Substitutions in an antibody Fv designed against Gar1

The target was Gar1, a protein of the H/ACA RNA-protein complex, from the TACK group of archaea; the sequence used may represent a single domain. The site was a stretch of strands and adjoining loops that mixed hydrophobic, polar and charged side chains.

Target sequence: MRKIGRVIHITPSGKALIKAEKAPKIGSTVMNETKKRVGKVFDVFGPTVSPYVEVDVKTVDPESLVNMFLYLPSSHKRIKRSRRKK

Starting Fv: VH: EVQLVESGGGLVQPGRSLRLSCTASGFTFSDSKMSWVRQAPGKGLEWVAEINNKVGNYHTEYAESVKGRFTISRDDSKSIVYLQMNSLRTEDTALYYCTRMLRFFDPPLGKTIKDMDVWGKGTTVTVSS VL: DIQMTQSPSSVSASVGDRVTITCRASQSISNDLNWYQQKPGKAPKLLIYAASSLQSGVPSRFSGSGSGTDFTLTISSLQPEDFASYFCQQYFSRSFTFGGGTKVEME

All structures and changes in binding were computational predictions, not measurements. Binder residues are marked HC (heavy chain) or LC (light chain), and residues without either prefix belong to Gar1. Numbering is sequential along each chain and follows no antibody scheme.

In the starting model, CDR-H3 lay across Gar1 H9, L17, F45 and Y52 and formed salt bridges with D43 and E54. CDR-H2 reached I26, T48 and P51, while the light chain met P12, S13, I26 and F42. Each mutant was made from, and compared with, the current lead, meaning the best design up to that point.

Mutant 1. HC F105->R and LC S30->T together decreased predicted affinity. In CDR-H3, HC F105 had rested against H9, L17, F45 and Y52, whereas arginine found no lasting contact, probably because a charged, flexible side chain suited this largely hydrophobic patch poorly. In CDR-L1, threonine stayed against S13 but lost the serine's hydrogen bond to the P12 backbone. New contacts elsewhere, including a hydrogen bond from HC N52 to D43, did not compensate. Either substitution could have contributed, and the starting design was retained.

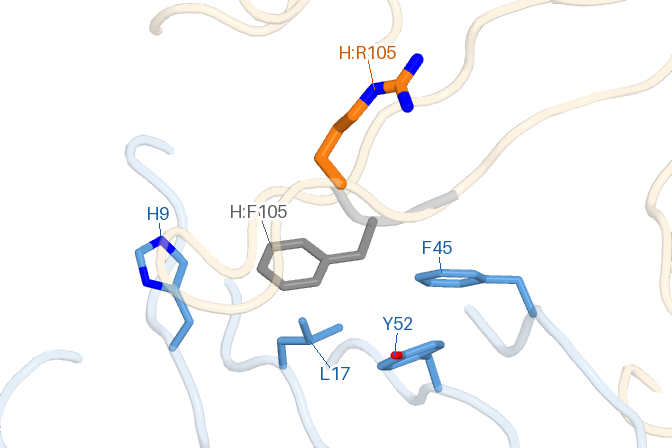
HC F105->R near Gar1 H9, L17, F45 and Y52, with the old side chain in gray, the new one in orange and target residues in blue. Only one of the repeated predictions is pictured each time, with dashes for its possible hydrogen bonds; the text follows the consensus of the predictions, so the two can differ.

Mutant 2. HC N52->R with HC K111->L came out ahead in the prediction. The CDR-H2 asparagine had only grazed I26, D43 and V44; the longer arginine lay against I26 and formed a salt bridge with D43. In CDR-H3, leucine met F45 where lysine had met P12. HC N53 gained a hydrogen bond to the G46 backbone, although HC G110 lost its backbone bond to H9 and HC E50 approached the like-charged D43. Both the salt bridge and the hydrophobic contact were plausible benefits, but their effects were not separated. This double mutant became the current lead.

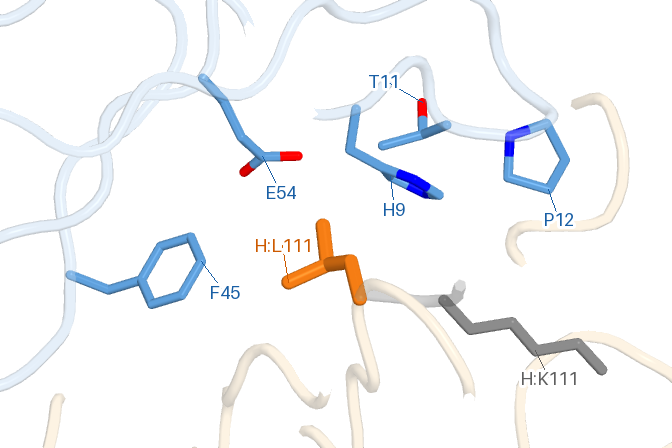
HC K111->L with Gar1 H9, T11, P12, F45 and E54.

Mutant 3. LC R94->L was predicted to diminish binding. This CDR-L3 arginine had spanned I26 and F42 and donated a hydrogen bond to the F42 backbone. Leucine kept only the nonpolar contact with F42, suggesting that hydrophobicity could not replace the arginine's reach and polar tip. The substitution was dropped.

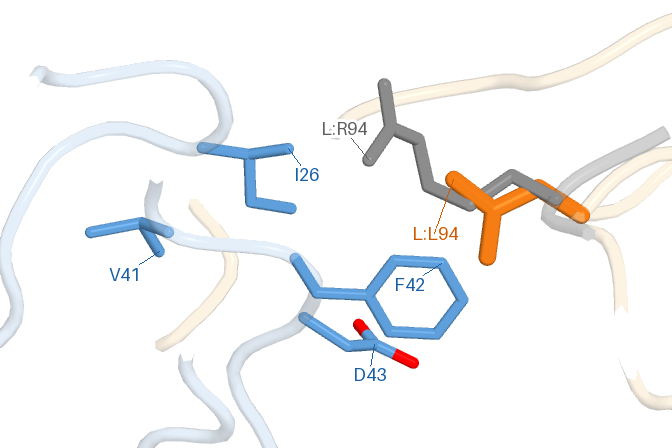
LC R94->L beside Gar1 I26, V41, F42 and D43.

Mutant 4. With LC F92->V, predicted affinity decreased. The CDR-L3 phenylalanine had leaned against S13, while valine made only glancing contact with K15 and F42. The smaller side chain probably left this part of the site less well covered, and phenylalanine was kept.

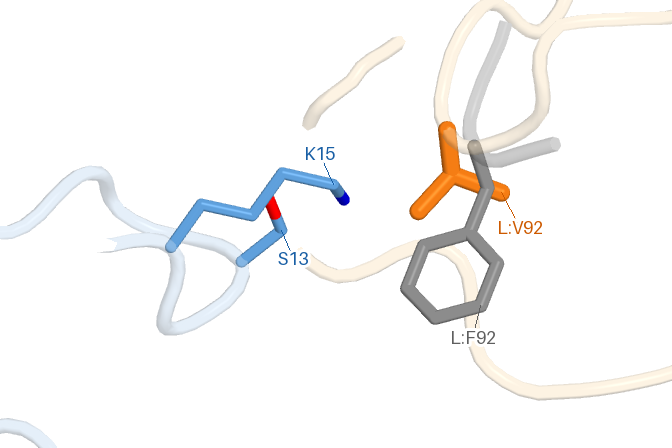
LC F92->V near Gar1 S13 and K15.

Mutant 5. The combination of LC N31->Y and LC F92->D came out behind in the prediction. In CDR-L1, tyrosine contacted P12 as asparagine had. The aspartate exchanged the ring's contact with S13 for a salt bridge to K15, and LC S30 lost its hydrogen bond to the P12 backbone. The new charge pair apparently did not repay these losses, and neither substitution was adopted.

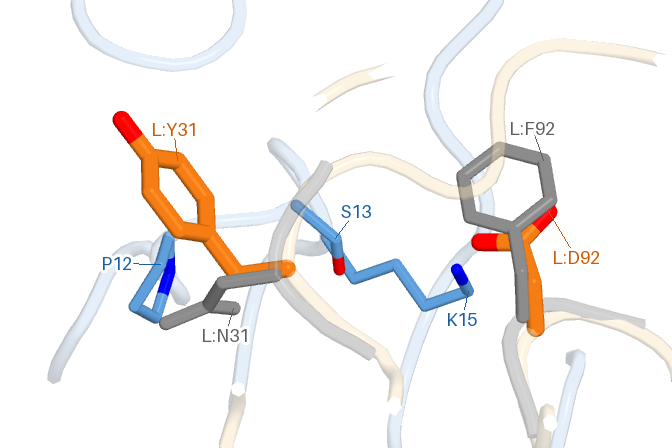
LC F92->D and LC N31->Y with Gar1 P12, S13 and K15.

Mutant 6. HC F105->L together with LC R94->Q was expected to hurt binding. In the current lead, HC F105 touched I8, H9, L17 and Y52; leucine reached only Y52. Glutamine preserved both the contact with F42 and the hydrogen bond to its backbone, but gave up I26. Reduced coverage at either position could have accounted for the result, and the pair was discarded.

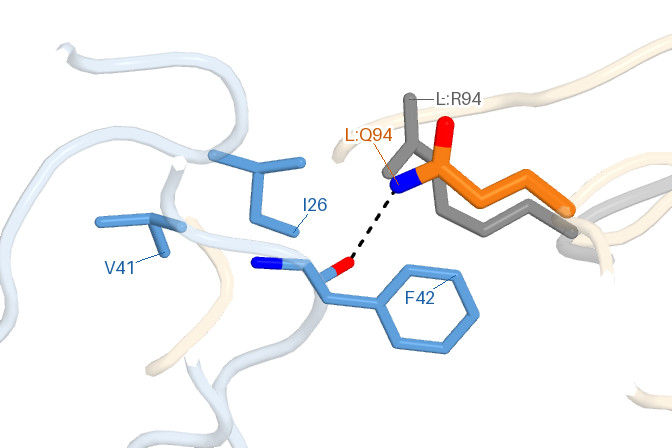
LC R94->Q alongside Gar1 I26, V41 and F42.

Mutant 7. HC R52->K lowered predicted affinity. Lysine maintained the contact with I26 and the salt bridge with D43, so the contacts did not explain the difference. Arginine's broad, flat guanidinium group may have offered better geometry than a simple amine. Arginine stayed in the current lead.

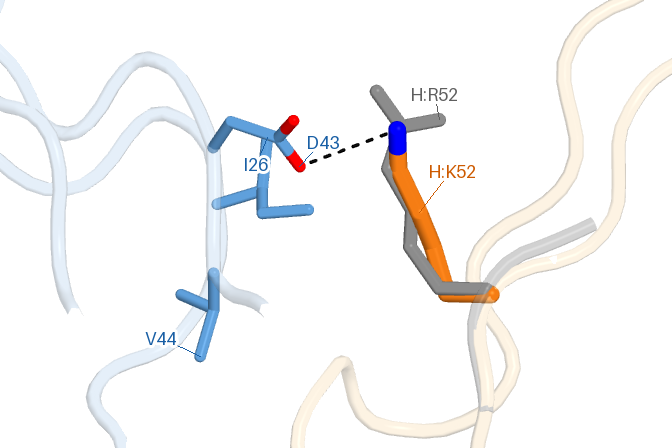
HC R52->K near Gar1 I26, D43 and V44.

Mutant 8. HC D115->N was predicted to boost binding. Neither side chain at this CDR-H3 position held a contact with Gar1, but the binding pose shifted. HC G110 regained its backbone hydrogen bond to H9, HC L111 met P12, HC T112 returned to F45, and HC E50 no longer sat close to D43. In exchange, CDR-H2 lost contacts with V44 and the G46 backbone. The benefit was presumably indirect, with removal of a negative charge changing how the loop settled. This mutant became the current lead.

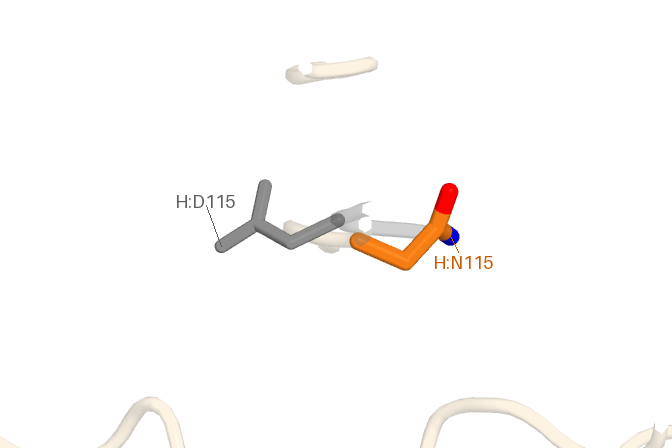
HC D115->N, with no Gar1 residue close enough to be drawn.

Mutant 9. LC S93->T left predicted affinity essentially unchanged. Serine and threonine alike only brushed F42, so the added methyl group in CDR-L3 seemed to have little to engage. The substitution was not carried forward.

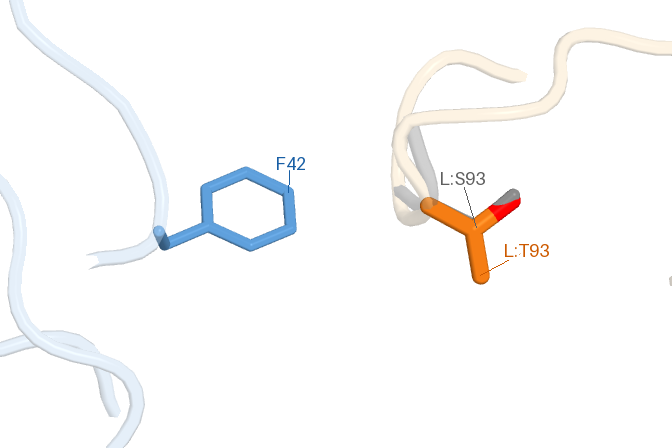
LC S93->T next to Gar1 F42.

Mutant 10. HC F105->Y came out about level with the current lead in the prediction. Tyrosine covered H9, L17 and Y52 just as phenylalanine did, suggesting that the aromatic ring supplied the useful surface and the hydroxyl was merely tolerated. Phenylalanine was retained.

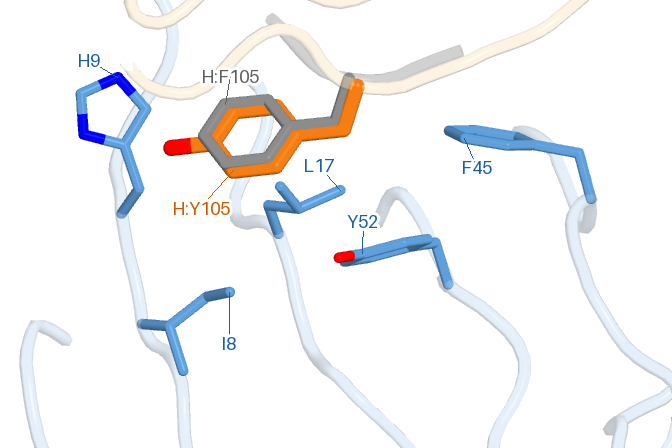
HC F105->Y among Gar1 I8, H9, L17, F45 and Y52.

Mutant 11. Pairing HC F105->Y with LC N31->R was expected neither to help nor to hurt appreciably. Tyrosine again reproduced the phenylalanine's contacts. LC N31 had only skimmed P12, and arginine formed no persistent contact, consistent with a peripheral position. The current lead stood.

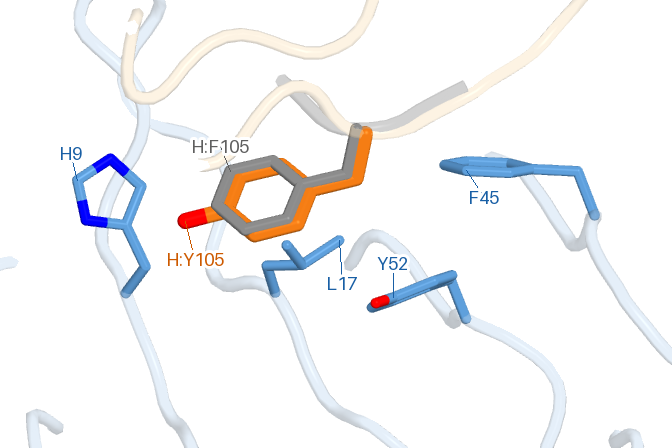
HC F105->Y with Gar1 H9, L17, F45 and Y52.

Mutant 12. LC D32->H caused a large decrease in predicted affinity. Both side chains at this CDR-L1 position made only marginal contact with S13, but nearby LC S30 lost its hydrogen bond to the S13 backbone, while HC F105 gained contact with F45. The ring or the loss of charge may have disturbed the fit of CDR-L1, although the contacts scarcely explained so large an effect. Aspartate was kept.

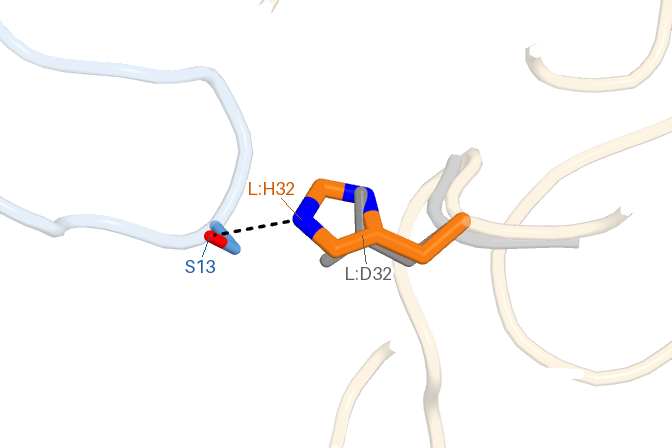
LC D32->H beside Gar1 S13.

Mutant 13. HC K114->H made little difference to predicted binding. The CDR-H3 lysine had formed a salt bridge with D43, which histidine hardly reached. That bridge may have been dispensable because other basic residues, including HC R52, already engaged D43. The current lead was unchanged.

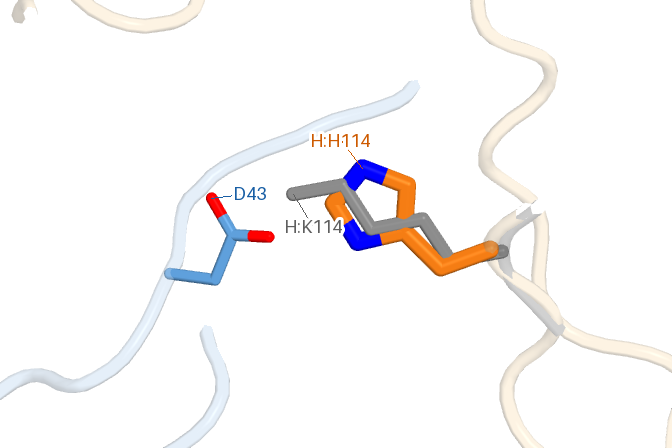
HC K114->H near Gar1 D43.

Mutant 14. HC V55->F came out far behind in the prediction. The CDR-H2 valine had nestled against F45, T48 and P51, whereas phenylalanine touched only T48. The ring was probably too bulky for a space that suited a compact, branched side chain, so a larger hydrophobic residue covered less of the target. Valine was retained.

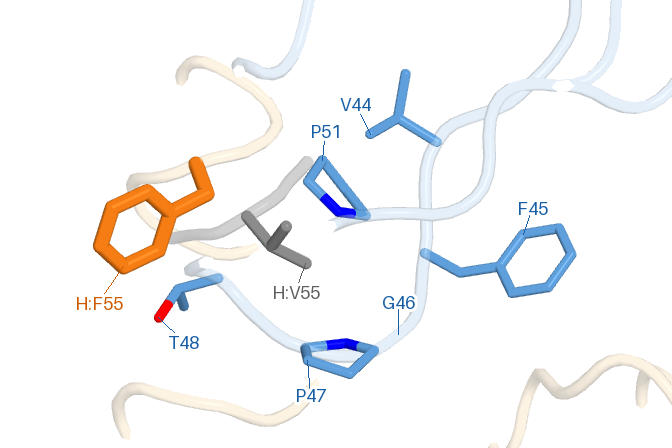
HC V55->F with Gar1 V44, F45, G46, P47, T48 and P51.

Mutant 15. LC R94->M was expected to hurt binding. Like leucine, methionine stayed against F42 but lost I26 and the hydrogen bond to the F42 backbone. A flexible nonpolar chain thus also appeared unable to stand in for arginine, and it was not adopted.

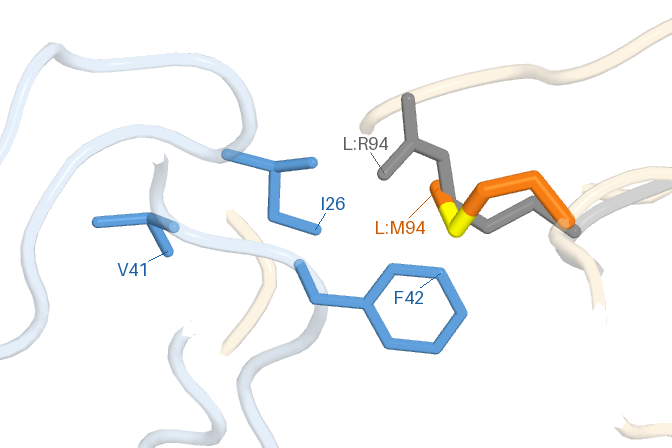
LC R94->M near Gar1 I26, V41 and F42.

Mutant 16. With HC K33->Q, predicted affinity increased. The CDR-H1 lysine had formed a salt bridge with D43; glutamine had no stable target contact, and HC R103 now fitted closely against D43. Since HC R52, HC R103 and HC K114 also converged on this aspartate, removing a positive charge may have eased crowding or repulsion among them. This mutant became the current lead.

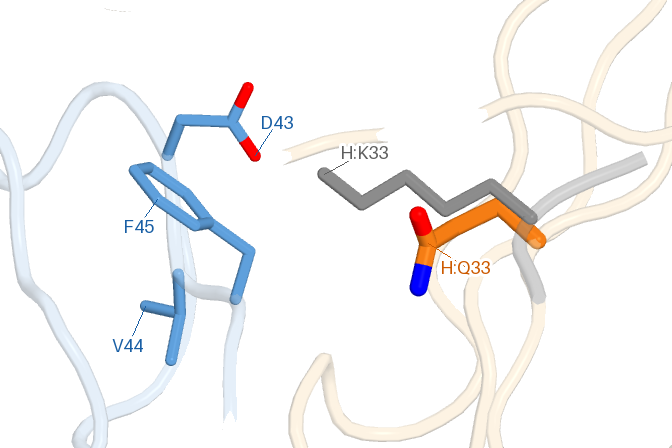
HC K33->Q with Gar1 D43, V44 and F45.

Mutant 17. LC N31->Y, this time alone, left predicted affinity about the same. Tyrosine made fuller contact with P12 than asparagine had, without evident benefit, and was not kept. Although the background differed, this result suggested that LC F92->D had been the costly substitution in mutant 5.

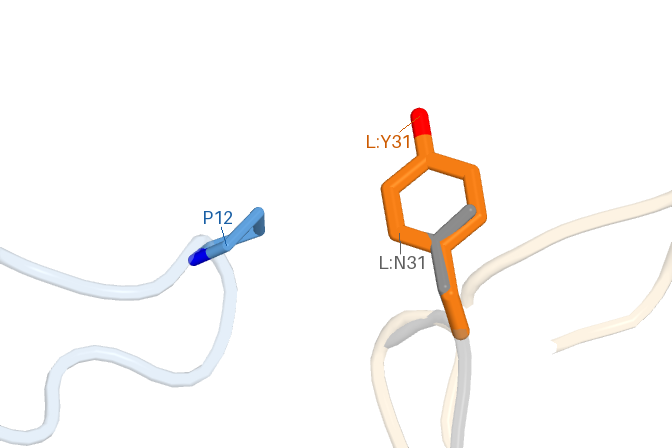
LC N31->Y beside Gar1 P12.

Mutant 18. LC D32->Y was predicted to diminish binding. Where aspartate had only grazed S13, tyrosine formed hydrogen bonds with T11 and S13 and lay against P12 and S13. However, LC S30 traded its contact with S13 for one with P12 and, as with histidine, lost its hydrogen bond to the S13 backbone. The ring may have gained its contacts at the expense of this neighbour, and the substitution was dropped.

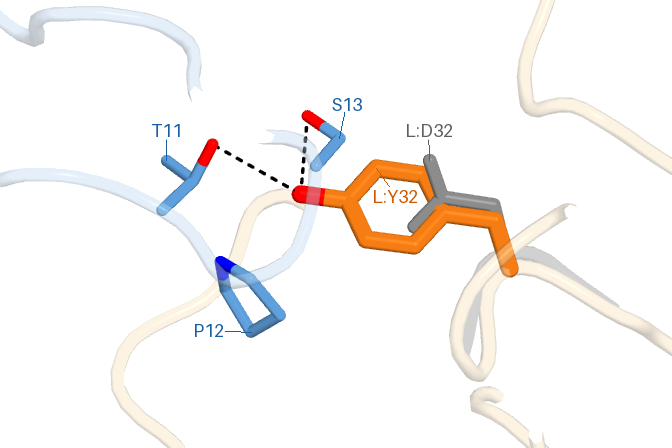
LC D32->Y with Gar1 T11, P12 and S13.

The best design overall was mutant 16, which carried HC K33->Q, HC N52->R, HC K111->L and HC D115->N with an unaltered light chain. It came out far ahead of the starting Fv in the prediction, and its interface was modelled with confidence.

Final Fv: VH: EVQLVESGGGLVQPGRSLRLSCTASGFTFSDSQMSWVRQAPGKGLEWVAEIRNKVGNYHTEYAESVKGRFTISRDDSKSIVYLQMNSLRTEDTALYYCTRMLRFFDPPLGLTIKNMDVWGKGTTVTVSS VL: DIQMTQSPSSVSASVGDRVTITCRASQSISNDLNWYQQKPGKAPKLLIYAASSLQSGVPSRFSGSGSGTDFTLTISSLQPEDFASYFCQQYFSRSFTFGGGTKVEME

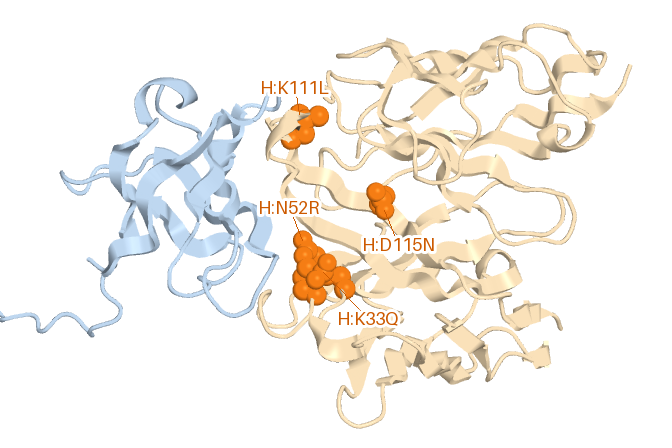
The whole final complex, with Gar1 in pale blue, the Fv in pale orange and side chains that differ from the start as orange spheres.

On the heavy chain, the predictions favored an aromatic ring at HC 105, phenylalanine or tyrosine, over H9, L17 and Y52, and a compact valine at HC 55 against F45, T48 and P51. They preferred arginine to lysine at HC 52, where it joined I26 to D43. HC R103 and HC T112 covered F45 while bonding to D43 and E54, respectively, and HC L111 met P12, though none of these was tested alone. Additional charge was not always useful: neutral amides were favored at HC 33 and HC 115, and histidine could replace HC K114.

On the light chain, the predictions favored arginine at LC 94 to reach both I26 and the F42 backbone, phenylalanine at LC 92 against S13, and aspartate at LC 32, with LC S30 bonded to the S13 backbone. LC 31 and LC 93 tolerated the substitutions tried. The changes to avoid, by these predictions, were rings at HC 55 or LC 32, smaller side chains at LC 92, nonpolar replacements at LC 94 and, probably, surplus positive charge around Gar1 D43.